# Designing a minibinder against a cold shock CspA family protein

This site on a cold shock CspA family protein from Actinomycetota poses a problem of mixed chemistry. Exposed hydrophobic side chains lie among lysines and an arginine, and a binder has to cover the greasy parts without paying too much to strip water from the charges. All structures and binding effects here were computed, so none should be taken as an experimental result.

Target sequence: MLRGTVTEFDEAKGLGTVTSDDGAPFLFHVIEIADGTRTIDVGQPVSFQPLPKFGTLQAGHVAKL

Starting binder: SKKEKELGEAFQEIEIKYFKLVDDFAKEKNLSDKQTIEIKREASKYIEAKYEEVKNLPNYDIEEIKKNYGEDIFKPEFGSTEDFLKYLLKKIQ

Predicted starting complex, target first:
């Protein structure tokens, strides 16, 4: 389980970026937001798990902290 | 590799388009937000499986994949996008 902060969110596409505490960016879809909502604020601290997709690592199980 | 990176990017765009198609399907069928999210999660599994299948082909053409596989990626297996989405709806119920 990793920790990071939401640094980008595109509501129209349902995509965002979590930047991990060590500075690495992870793309995520809103379907990965654990509380079942489709929105999240830029600046929100989160925990997440690496999610392999399409040959890269995205953020899965994105939980607001 | 560079070619695999481009394939992954193409499939990411395909998934974004499919999620919009799921949203349209959900509106037409009056599905709940929960059902819509579950269908998207199932669709994502099928799209990832197709990515892995295509990645292992000896000669794939990324431009042809982008052109032909948007809405039609599962047409050979399911007949139409609508039939694929109906199948997924039944699967999550």

The 93-residue binder faced the target with its first two helices. Each variant was made from the parent, meaning the best design up to that point.

1. Once E48V was in helix 2, predicted affinity was higher. Glu48 had lain against target Lys53 and Phe54 and hydrogen-bonded to the Phe54 backbone. Valine gave up the bond but kept both neighbours, and it was probably cheaper to bury than a carboxylate. Elsewhere, binder Glu13 gained a salt bridge to target Lys13. This variant became the parent.

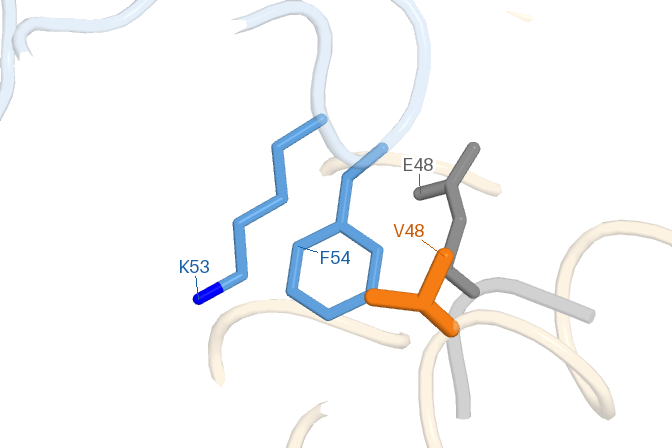
E48V beside target Lys53 and Phe54, with the old side chain in gray, the new one in orange and target residues in blue. Throughout, dashed lines are the polar contacts of just the one model drawn; a bond that most other predictions lack is treated as absent in the text.

2. Q12R, in helix 1, yielded a binder predicted to grip less firmly than the parent. Gln12 had touched target Leu27 and Phe54 and hydrogen-bonded to Gln58. Arginine kept only Phe54, suggesting that a long, positive side chain fitted this spot poorly.

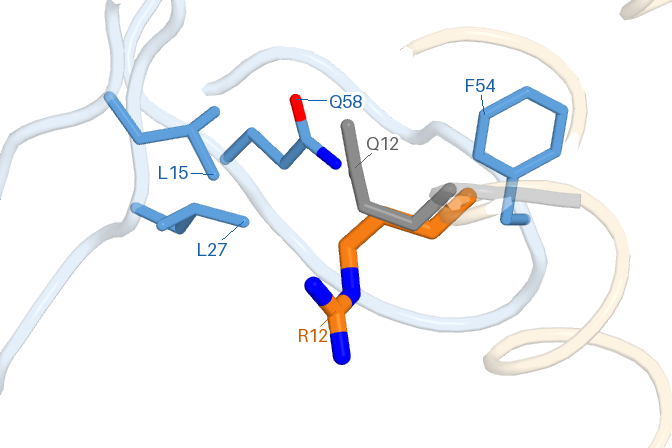
Q12R with target Leu15, Leu27, Phe54 and Gln58.

3. Versus the parent, V48W was predicted to be a far weaker binder. Valine had fitted against target Lys53 and Phe54, whereas the tryptophan variant could not be placed on the target with confidence. The ring may simply have been too large, but there were no reliable contacts to check that against.

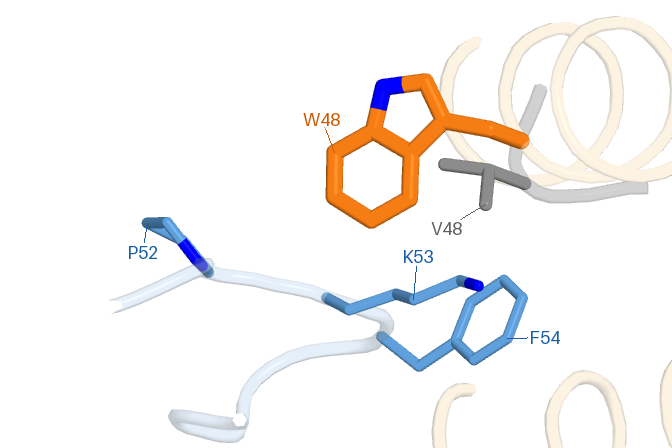
V48W near target Pro52, Lys53 and Phe54.

4. With I37N swapped into helix 2, the binder ended up weaker in the model. Ile37 had rested on target Gly36, while asparagine only grazed Gly36 and Ile31. The polar amide apparently could not replace the hydrocarbon packing.

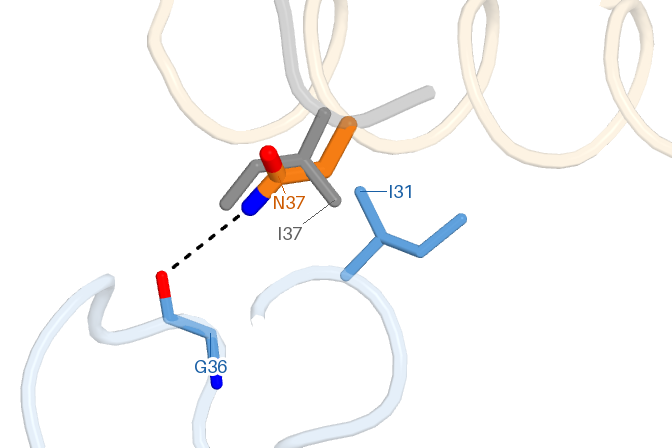
I37N beside target Ile31 and Gly36.

5. Checked in silico, K40M looked like an upgrade. Lys40, in helix 2, had leaned on target Ile31 while holding its positive charge near target Arg38. Methionine preserved the Ile31 contact with a similarly flexible but neutral chain, so relief of repulsion was the likely benefit. The edit was carried forward.

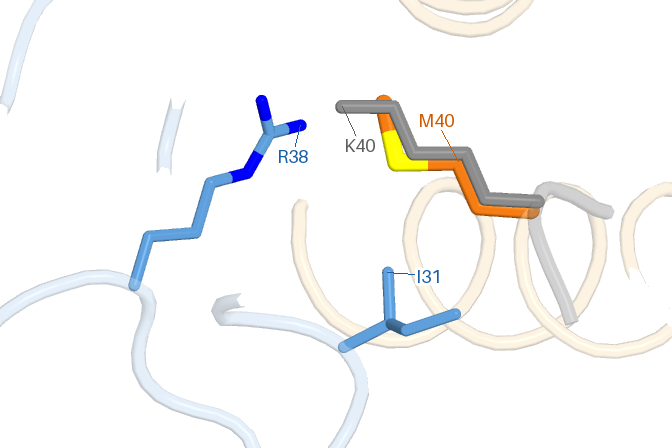
K40M with target Ile31 and Arg38.

6. Once D23L was in helix 1, computed affinity was much lower. Asp23 had formed a salt bridge with target Arg38, and leucine settled against target Lys13 instead. Binder Asp33 picked up a bridge to Arg38, but that did not seem to make up for losing the acid at position 23.

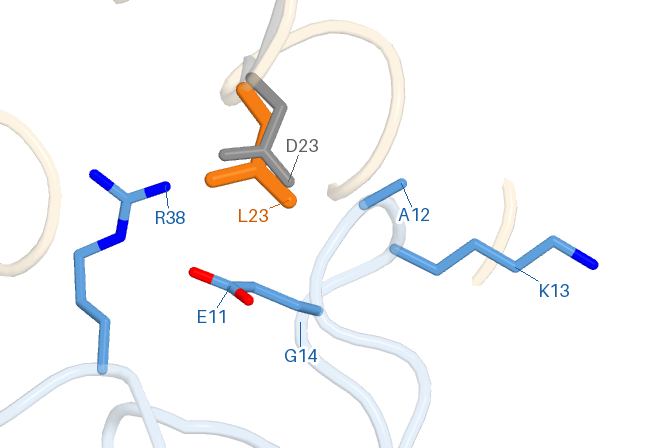
D23L, with the old binder laid onto the new pose, near target Glu11, Ala12, Lys13, Gly14 and Arg38.

7. F19W, in helix 1, yielded a binder expected to hold the target more firmly than the parent did. Phe19 had covered target His29 and Ile31. Tryptophan kept His29, reached target Lys13, Gly14, Val30 and Arg38, and hydrogen-bonded to the target backbone at Glu11 and Ala12. This wider footprint plausibly outweighed losses elsewhere, including the bond from binder Ser44 to target Lys53. The variant became the parent.

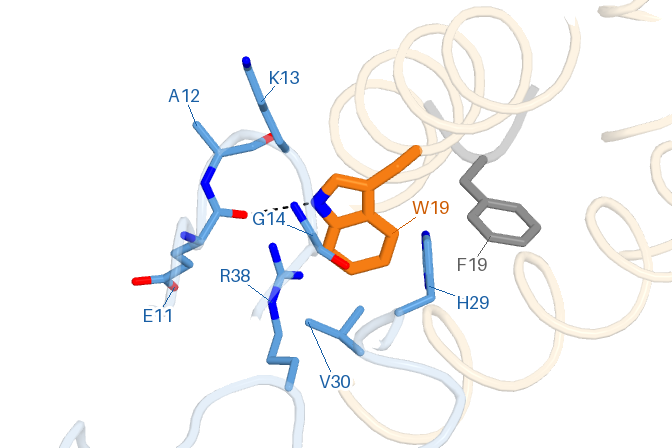
F19W among target Glu11, Ala12, Lys13, Gly14, His29, Val30 and Arg38.

8. Against the parent, E15K was modelled as the weaker binder. Either side chain at this helix 1 position touched target His29 and Phe54, but only glutamate paired with target Lys53. Since that packing survived, the charge reversal was the likely cause.

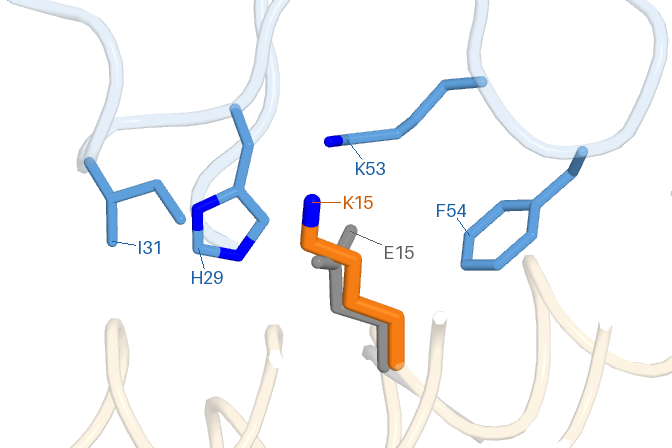
E15K with target His29, Ile31, Lys53 and Phe54.

9. Swapping in T36G left predicted binding about where it was. Thr36, in helix 2, had only brushed target Arg38, and glycine made no lasting contact. The bridge from binder Asp33 to Arg38 also disappeared, hinting that it mattered little. Threonine stayed.

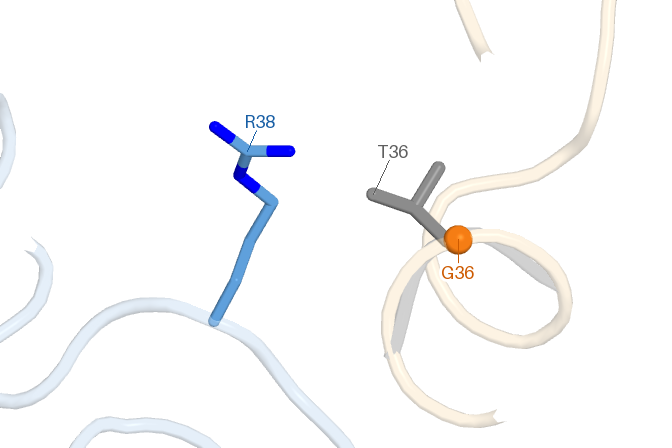
T36G near target Arg38.

10. In silico, D33E looked like a wash. Asp33, in helix 2, had touched target Arg38 and formed a salt bridge with it. The longer glutamate lay along target Thr37 and Arg38 and bonded to the arginine's backbone instead. The two arrangements seemed to serve about equally, and aspartate was kept.

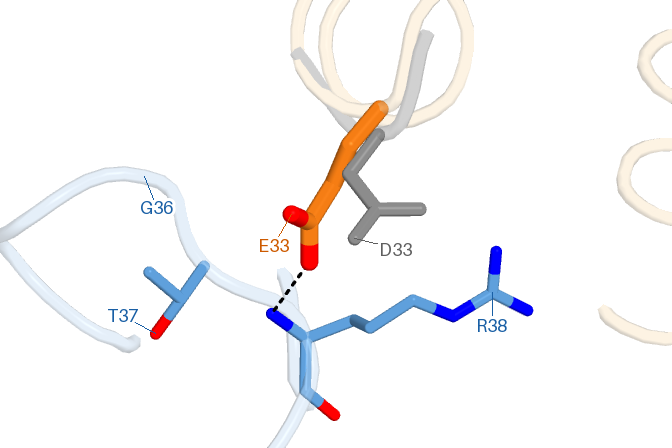
D33E beside target Gly36, Thr37 and Arg38.

11. Once V48E restored the starting residue, predicted affinity fell sharply. Glutamate kept valine's contacts with target Lys53 and Phe54 and even added a salt bridge to the lysine. However, binder Glu15, Ile16 and Trp19 each lost a contact. The new ion pair probably could not repay the cost of partly burying a charge and unsettling helix 1.

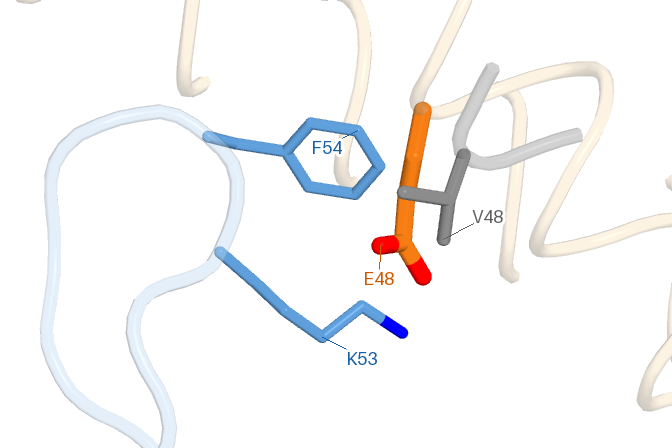
V48E with target Lys53 and Phe54.

12. I37W gave a binder whose computed grip was far looser than the parent's. In this parent, Ile37 sat against target Arg38. Tryptophan met target Ile31 and Gly36 instead, and binder Trp19 lost its bond to target Ala12. Taken with I37N, this suggested a need for a hydrophobic group of moderate size, although the contacts did not explain so large a drop.

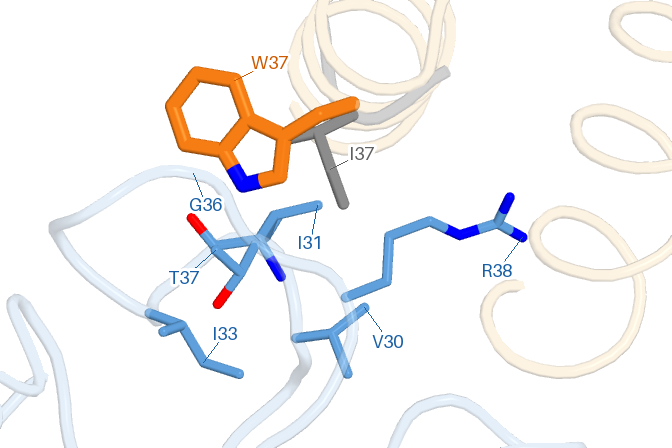
I37W among target Val30, Ile31, Ile33, Gly36, Thr37 and Arg38.

13. Compared with the parent, D23E was probably the weaker binder, going by the prediction. The salt bridge to target Arg38 survived, so the extra methylene may have made its geometry less favorable. Binder Trp19 also lost its bond to target Ala12, but that had happened with D33E at no apparent cost.

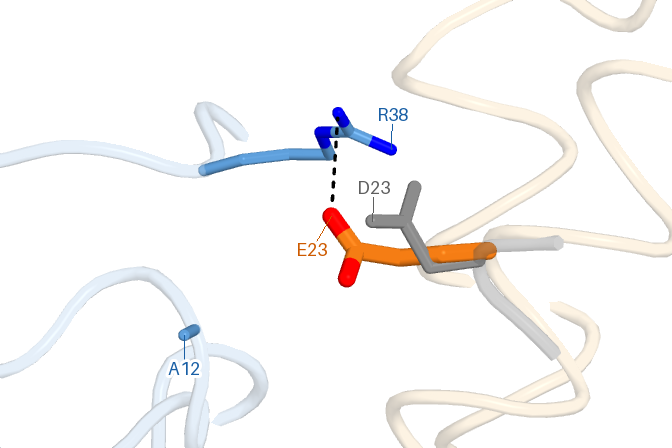
D23E near target Ala12 and Arg38.

14. With W19Y swapped in, modelled binding was much like the parent's. Tyrosine lacked tryptophan's backbone bonds, yet it covered the same target residues, added packing against Ala12 and hydrogen-bonded to Arg38. Broad aromatic coverage therefore seemed more important than any particular hydrogen bond. Tryptophan remained in the parent.

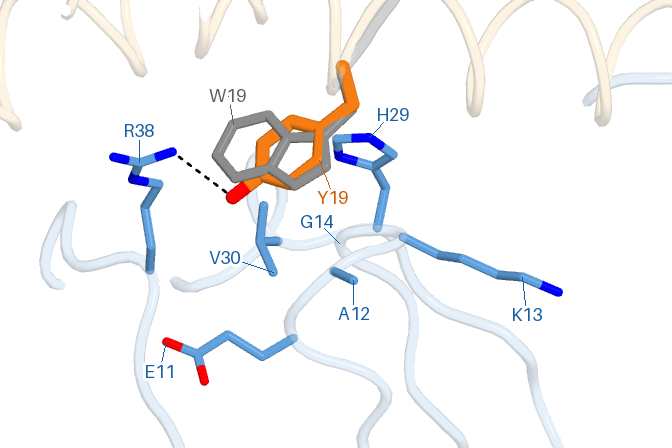
W19Y among target Glu11, Ala12, Lys13, Gly14, His29, Val30 and Arg38.

15. Checked computationally, K86N made no real difference. Neither lysine nor asparagine at this helix 4 position stayed in touch with the target, which fitted the neutral result. The edit was not kept.

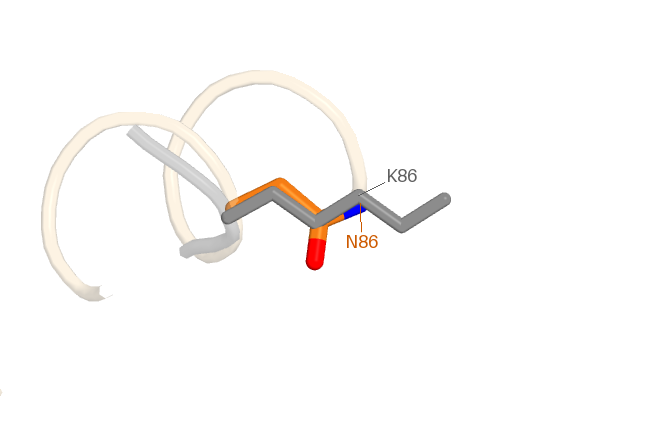
K86N, with no target residue close enough to be drawn.

16. With V48D in the sequence, expected affinity was far lower. Aspartate formed a salt bridge to target Lys53 but lost valine's packing against Lys53 and Phe54, and binder Trp19 lost its backbone bonds. As with glutamate, pairing with the lysine's charge appeared to be a poor substitute for a compact nonpolar side chain here.

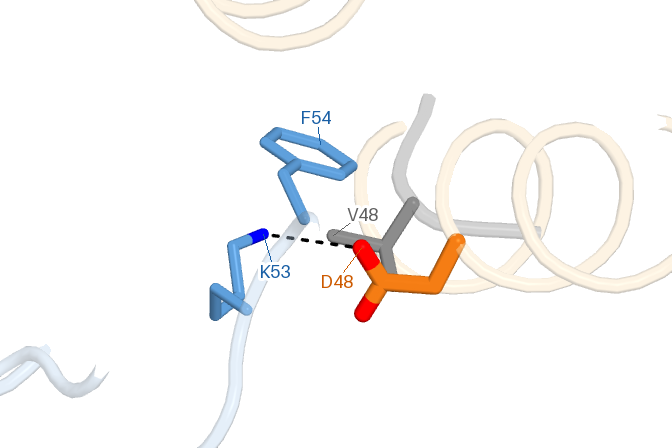
V48D beside target Lys53 and Phe54.

17. Versus the parent, Q12V was predicted to be about as good a binder. Glutamine had touched target Phe54 and bonded to Gln58, while valine rested on target Leu27. Binder Ser44 also regained its bond to target Lys53. The Gln58 bond thus looked replaceable, so its loss alone was unlikely to explain Q12R. The parent stayed unchanged.

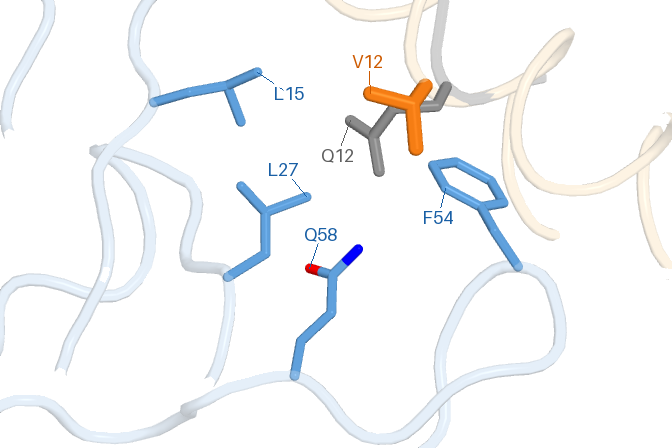
Q12V with target Leu15, Leu27, Phe54 and Gln58.

The best design was variant 7, carrying F19W/K40M/E48V. It was predicted to bind far better than the starting design, and its interface was modelled with confidence.

Final binder: SKKEKELGEAFQEIEIKYWKLVDDFAKEKNLSDKQTIEIMREASKYIVAKYEEVKNLPNYDIEEIKKNYGEDIFKPEFGSTEDFLKYLLKKIQ

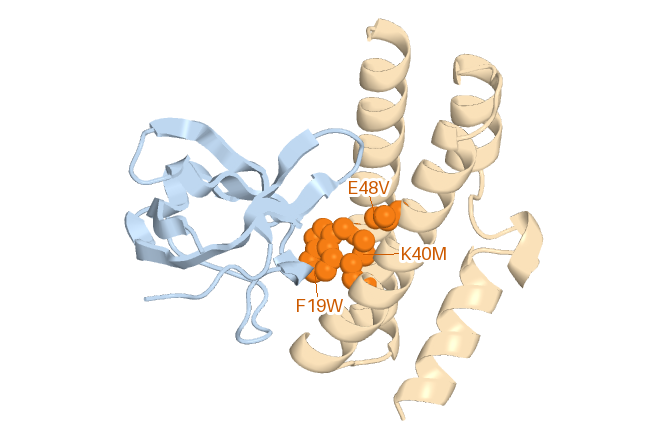
The final complex, with the target in pale blue, the binder in pale orange and the F19W/K40M/E48V side chains as orange spheres.

Overall, the predictions favored uncharged side chains of the appropriate size at four binder positions. Position 19 did best with a large aromatic bearing a polar group, tryptophan or tyrosine, spanning target Lys13, His29 and Arg38. Position 48 favored compact valine against target Lys53 and Phe54, whose ring was also covered by binder Phe11, Ile47 and Tyr51, none of them varied. Methionine suited position 40, over target Ile31, and isoleucine suited position 37.

Acids were favored at two places: binder Glu15 opposite target Lys53, and the short Asp23 opposite target Arg38. Binder positions 12, 33, 36 and 86 each tolerated a substitution without predicted gain. The predictions argued against positive charge at binder positions 12, 15 and 40, tryptophan at 37 or 48, asparagine at 37, and lengthening or removing the acid at 23. They also disfavored an acid at 48, even when it formed a salt bridge.